The target is an ArpU family phage transcriptional regulator from Clostridium.

Target sequence: MEYVNEAREYLTIYSDLEISKKNLEEQIDTIKAELKLLKNEQQVFNNDFTFNKAFKLKKLENNLKSTKKAIIEISGALNKLSEYEKNILVFYYINGLRNKVLYKELKCSERKFYEDKAYVIRKFAIELFHIMAIA

Starting minibinder sequence: NPSPGERETGQLIVDLHELAVKKALRTGKRDDKQHALGMYFLAADPLPRDDPTYIRILAQIKDVFA

Every structure and binding outcome here is a computed prediction, with no laboratory measurement behind it.

Trial 1 makes the edit E8Q in the binder's first helix, where E8 rests against the target's K32 and forms salt bridges with both K32 and K36. The edit is expected to weaken the complex, so the starting design stays. Q8 manages only a hydrogen bond to target K32. Glutamine is about the size of glutamate but neutral, which suggests that the negative charge is what counts beside these lysines.

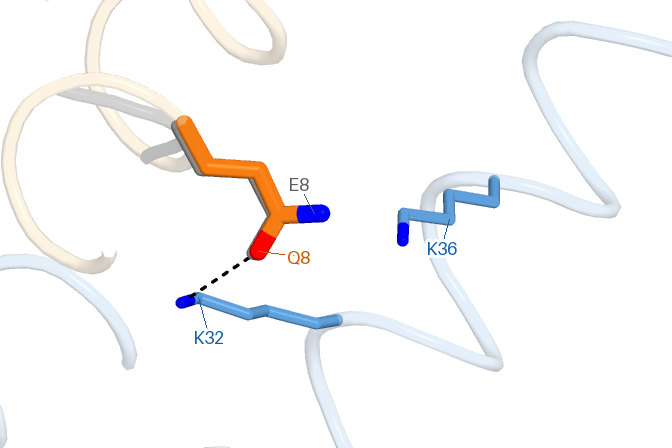
E8Q beside target K32 and K36, with the old side chain in gray, the new one in orange and target residues in blue. Dashes in these pictures mark polar contacts in a single prediction; the text goes by what most predictions agree on, which may be fewer bonds.

Trial 2 tries H35F in the second helix. H35 lies against the target's N47, T50 and F51 and hydrogen bonds to the backbone of N47. With this edit, predicted affinity rises, and the variant becomes the best design so far. F35 gives up the hydrogen bond but keeps those neighbors and adds target F45. The binder's L19 and K23 also reach F45, while its L42 loses some contact with target K58. A larger, nonpolar ring probably suits this aromatic patch well enough to repay the lost bond.

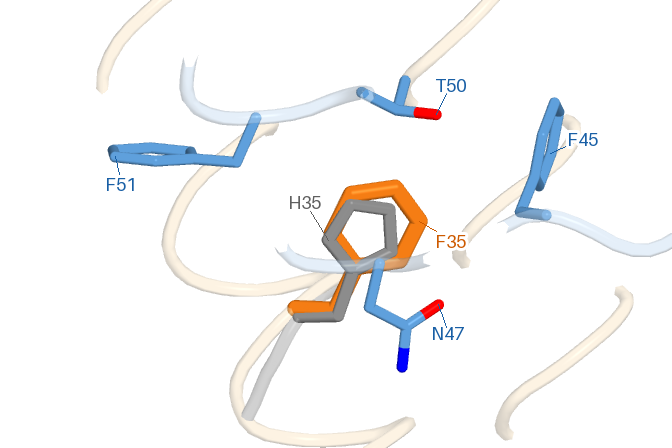
H35F with target F45, N47, T50 and F51.

Trial 3 pairs I13M with A20I, both in the first helix. I13 leans on the target's K58, and A20 just grazes its F45. Compared with the best design so far, the pair produces looser predicted binding and is dropped. M13 spreads across target A54, L57 and K58, and I20 only brushes V44. Meanwhile binder L19 loses target F45, and binder L42 loses its backbone hydrogen bond to K58. The new side chains may nudge the helices out of position, though neither edit can be blamed alone.

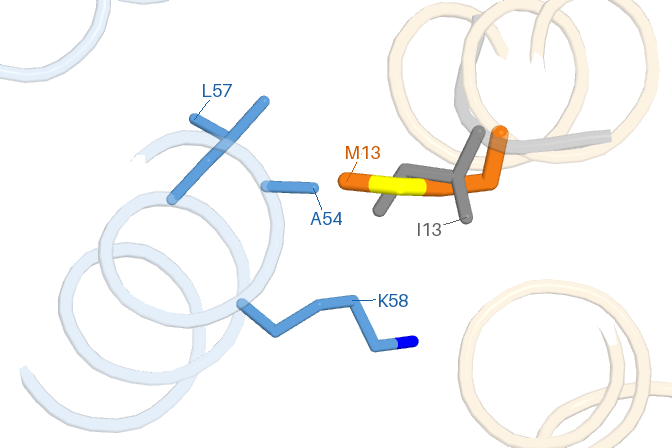
I13M with target A54, L57 and K58.

Trial 4 makes R49K at a binder loop position with no lasting target contact. Relative to the best design so far, the variant is predicted to bind about the same, and R49 stays. K49 does not engage the target either, so a swap that preserves charge probably has little to disturb.

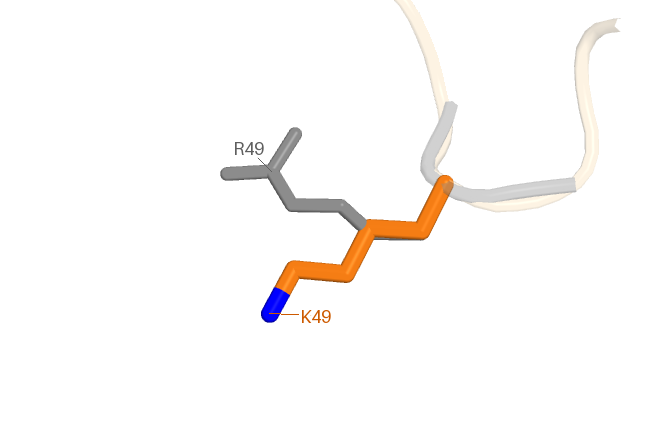
R49K, with no target residue near enough to draw.

Trial 5 combines T9F and L19M in the first helix. T9 hydrogen bonds to the target's K32 and E61 and sits against L57 and E61, while L19 touches target K39 and F45. These edits are expected to weaken the complex greatly, and both are discarded. The variant has no reliably predicted placement on the target. Phenylalanine cannot make threonine's side-chain hydrogen bonds and may be too bulky here, but L19M could also contribute.

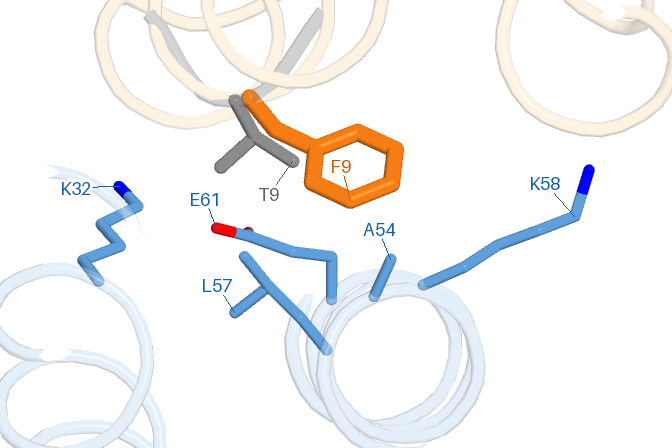
T9F with target K32, A54, L57, K58 and E61.

Trial 6 tests L42V in the second helix. L42 covers the target's F51, A54 and F55, and its backbone hydrogen bonds to K58. With this edit, modelled affinity falls, so leucine stays. V42 touches target F51 and K58 but loses A54, F55 and the hydrogen bond. Binder L19 gains target Q42 and binder P46 gains K58, apparently without making up the difference. Valine is probably too short to span this hydrophobic patch, and it is also less at home in a helix.

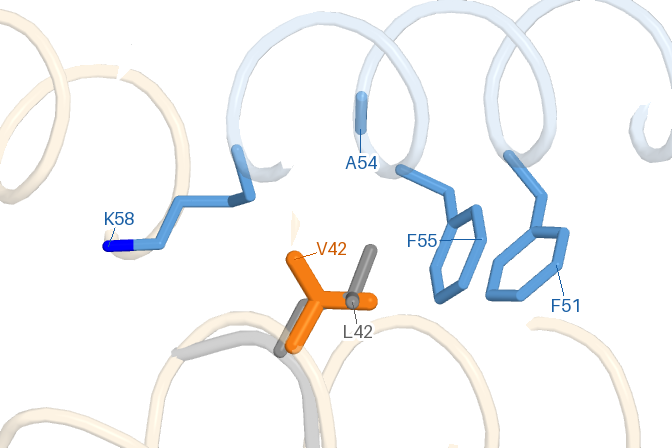
L42V with target F51, A54, F55 and K58.

Trial 7 introduces L16E in the first helix, where L16 nestles among the target's L35, K39 and F45. Against the best design so far, this produces much looser predicted binding and is not kept. E16 retains only target L35, and its neighbors suffer too: binder L12 loses L35, and binder L19 loses K39 and F45. The likely cause is the cost of burying a charge among nonpolar groups, even with a lysine nearby.

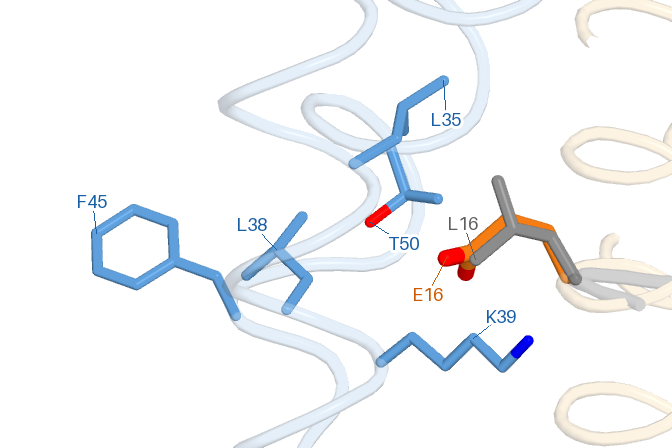
L16E with target L35, L38, K39, F45 and T50.

Trial 8 makes E6Y and D15K in the first helix. E6 only skims the target's E61 and K65, whereas D15 lies against target K39 and forms a salt bridge with it. The variant is predicted to bind far worse than the best design so far and is set aside. The binder adopts a different pose, with Y6 against target I13 and D16, and K15 in a salt bridge with target E9. Repulsion between K15 and target K39 could disfavor the original site, though the tyrosine's share is unresolved.

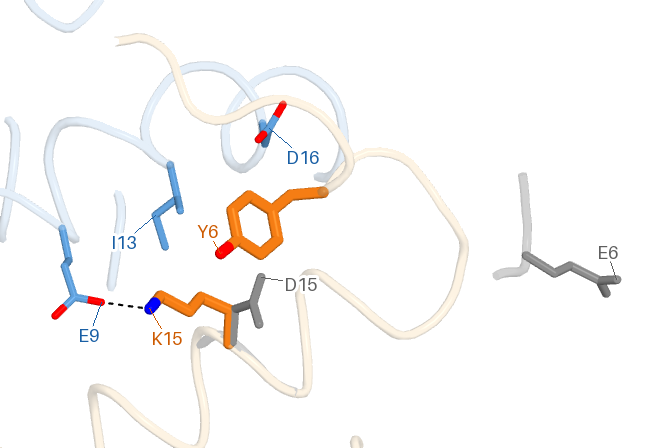
D15K and E6Y with target E9, I13 and D16, with the old binder laid onto the new pose.

Trial 9 joins G5H in the first helix with F35E in the second. The backbone of G5 hydrogen bonds to the target's K32, and F35 contacts target F45, N47, T50 and F51. The pair is expected to weaken the complex severely, and neither edit is carried forward. No dependable arrangement of the two proteins emerges. A carboxylate is plausibly a poor replacement for a ring in the aromatic patch, but histidine might also crowd the space that glycine leaves open.

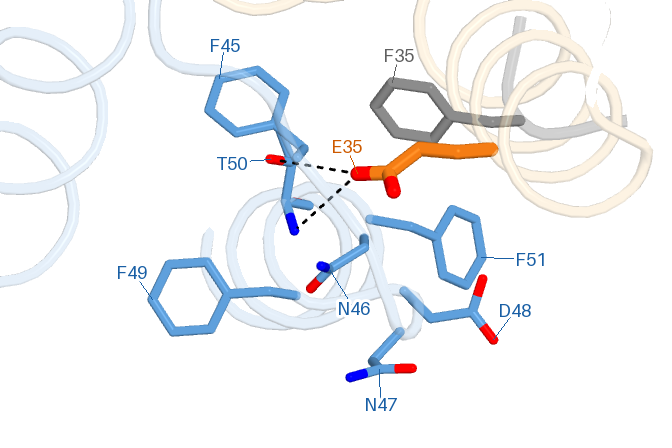
F35E with the target stretch from F45 to F51.

Trial 10 makes D15N alone, at the aspartate that touches and pairs with the target's K39. With this edit, predicted affinity falls sharply, so D15 stays. The binder can no longer be placed on the target with any certainty. Since asparagine keeps roughly the same shape without the charge, the salt bridge looks like an important anchor. That reading also fits the variant containing D15K.

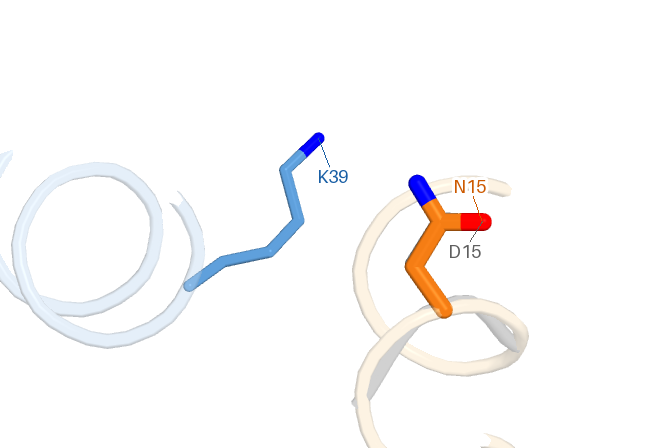
D15N with target K39, with the variant laid onto the earlier design's pose.

Trial 11 brings E6Y and L42V together. E6 sits at the fringe of the target's E61 and K65, while L42 meets target F51, A54 and F55 and bonds through its backbone to K58. Compared with the best design so far, the combination produces much looser predicted binding and is dropped. Y6 rests on target E61, and V42 again touches F51 and K58. Binder I13 loses K58, while binder L19 and K23 trade target F45 for Q42 and V44, respectively. The setback exceeds that of L42V alone, so E6Y probably adds a cost, at least alongside valine.

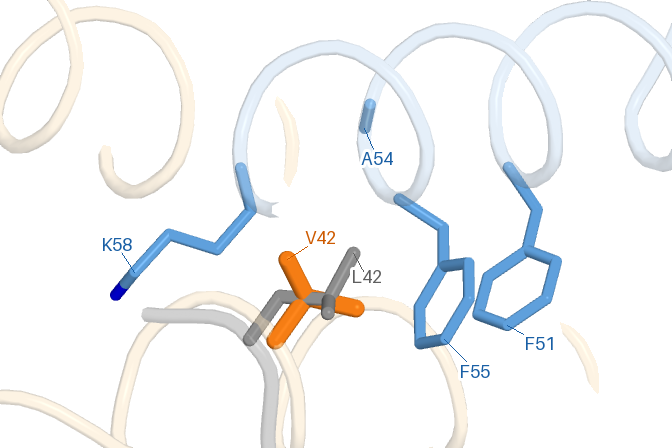
L42V in the paired variant, with target F51, A54, F55 and K58.

Trial 12 combines L12A in the first helix with G38K in the second. L12 fits against the target's K32, L35 and K36, and G38 has only glancing contact with target F51. The variant is predicted to bind worse than the best design so far and is not adopted. A12 has no steady partner, while K38 reaches F51. Binder E8 loses its salt bridge to target K36, and binder L16 shifts from target K39 to T50. Losing the leucine's packing is a plausible cause, though the edits are not tested separately.

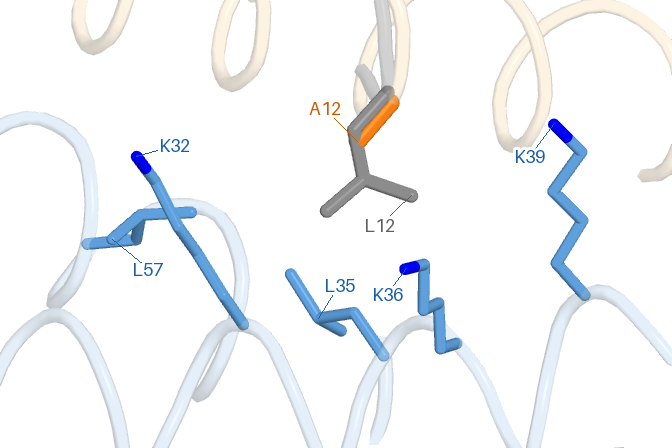
L12A with target K32, L35, K36, K39 and L57.

Trial 13 makes D45E in the second helix and L58D in the third. D45 hardly reaches the target's K58, and the binder's own L58 has no regular target contact. With these edits, computed affinity rises, and both join H35F in the best design so far. E45 forms a salt bridge with target K58, while D58 stays off the interface. Binder L19 moves from target F45 to V44, and binder K23 gains a hydrogen bond to the V44 backbone. Glutamate's extra carbon probably brings its charge within reach of the lysine, but an indirect effect of L58D cannot be excluded.

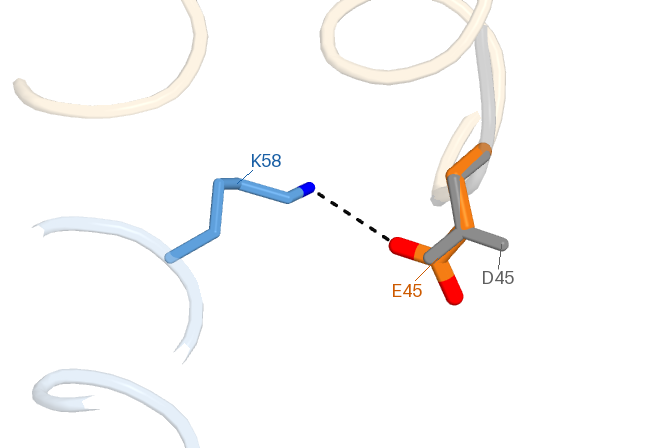
D45E with target K58.

Trial 14 tries N1S at the binder's N terminus, which has no persistent contact with the target. The edit is expected to leave the complex essentially unchanged, and N1 stays. S1 finds no partner either, so this position probably matters little to the interface.

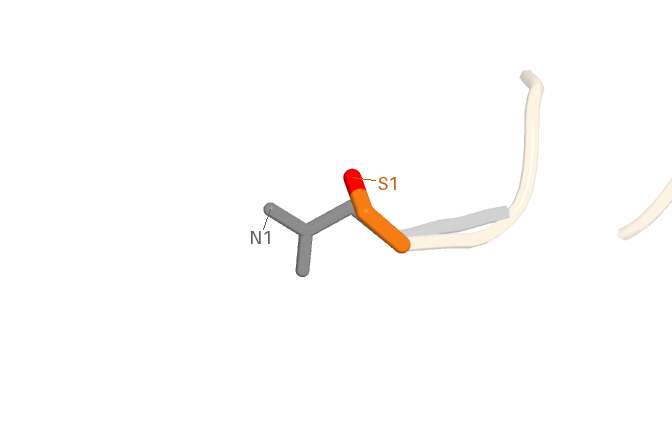
N1S, with no target residue close enough to show.

Trial 15 pairs K29R in a binder loop with A44S in the second helix. Neither original residue steadily touches the target. Compared with the best design so far, the pair produces roughly equivalent predicted binding and is not retained. R29 and S44 also remain unengaged, which likely explains why these mild substitutions are tolerated.

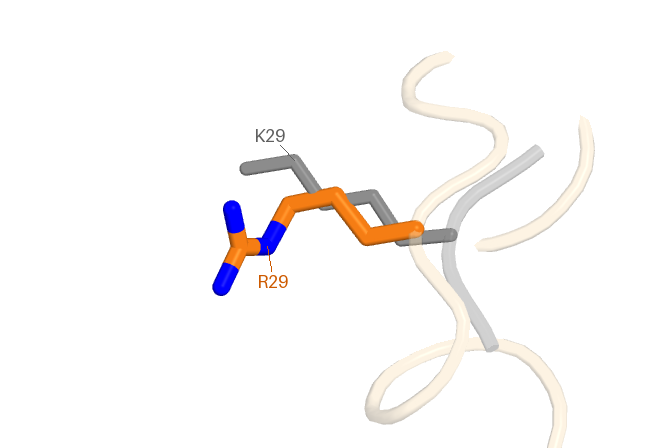
K29R, with no target residue within drawing range.

Trial 16 puts L19P in the first helix, where L19 now lies against the target's K39, Q42 and V44. Relative to the best design so far, the variant is predicted to bind far worse, so leucine stays. The pose changes, and P19 makes no lasting target contact. Proline removes the leucine's reach and lacks the backbone NH that a helix uses for hydrogen bonding, so it may damage both packing and helix shape.

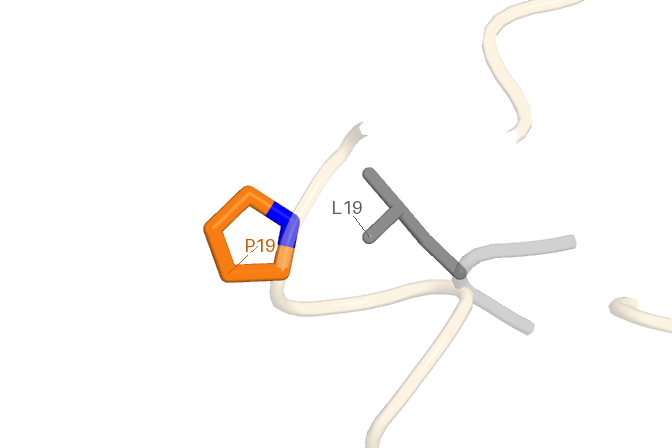
L19P, with the old binder laid onto the new pose and no target residue near enough to draw.

Trial 17 tests H17Y, at a first-helix position without a steady target partner. The edit is expected to leave the strength of the complex about the same and is not carried forward. Y17 gains no contact, although binder L19 slips off target V44. Despite sitting next to binder L16, this side chain probably points away from the binding face.

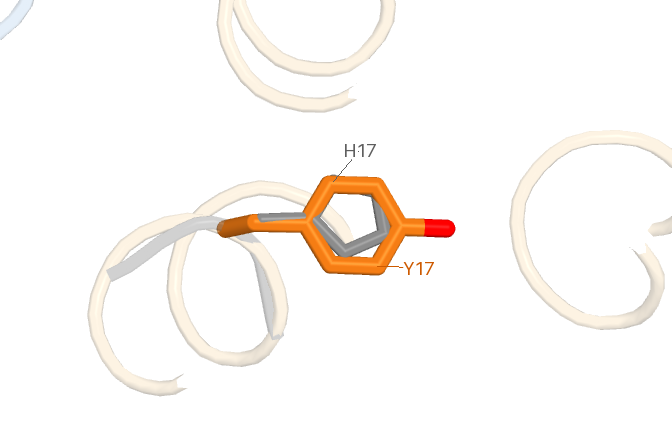
H17Y, with no target residue close enough to appear.

Trial 18 makes M39F in the second helix, where M39 rests on the target's F51 and A54. With this edit, predicted affinity falls, and methionine stays. F39 keeps both contacts and adds target T50, but binder K23 loses its hydrogen bonds to target N47 and the V44 backbone. The rigid ring may shift the interface enough to cost more than it gains.

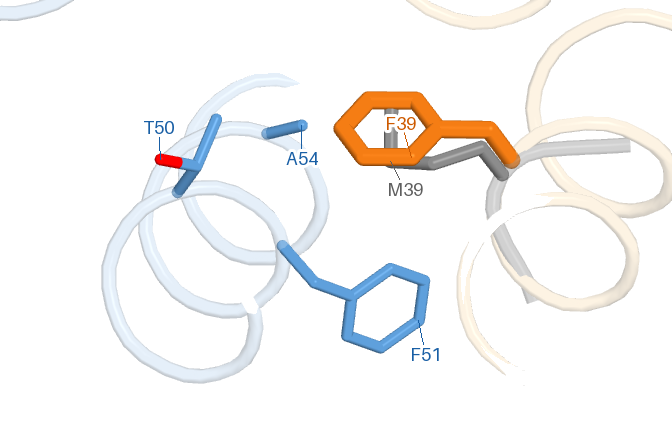
M39F with target T50, F51 and A54.

The best design overall comes from trial 13 and carries H35F, D45E and L58D. It is predicted to bind far better than the starting design, and its interface is modelled with confidence.

Final sequence: NPSPGERETGQLIVDLHELAVKKALRTGKRDDKQFALGMYFLAAEPLPRDDPTYIRIDAQIKDVFA

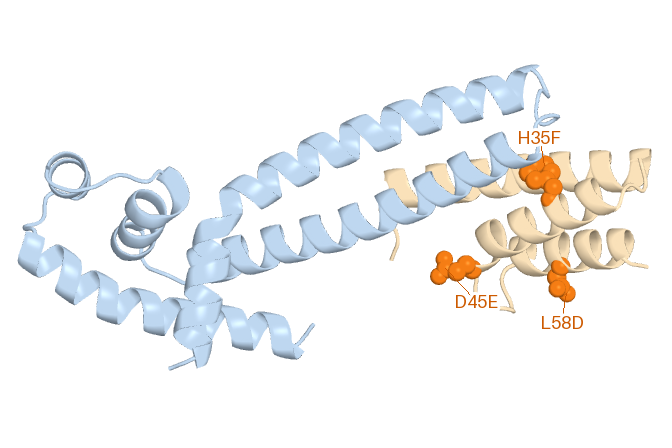
The whole final complex, with the target in pale blue, the binder in pale orange and the side chains that differ from the start as orange spheres.

For this target, the predictions favor acidic side chains facing its lysines: binder E8 for K32 and K36, D15 for K39, and E45 for K58. Neutral replacements at 8 and especially 15 weaken predicted binding, while support for the longer glutamate at 45 comes from a paired edit.

Among those charges, the predictions favor well-fitted nonpolar side chains. Binder leucines at 12, 16 and 19 follow the target from K32 to V44, and binder I13 meets K58. Around target F51, the preferred binder residues are phenylalanine at 35, flexible methionine at 39 and leucine at 42. Hydrogen bonds complete the interface, from binder G5 and T9 to target K32, from T9 to target E61, and from binder K23 and D32 to the target's V44 to N47 stretch.

The same predictions argue against glutamate at 16, proline at 19, phenylalanine at 39 and valine at 42. Paired edits also cast doubt on bulky rings at 5, 6 and 9, alanine at 12 and an acid at 35. Mild swaps away from the interface offer little, and extra contact at one position is best judged by what it costs the rest of the binding face.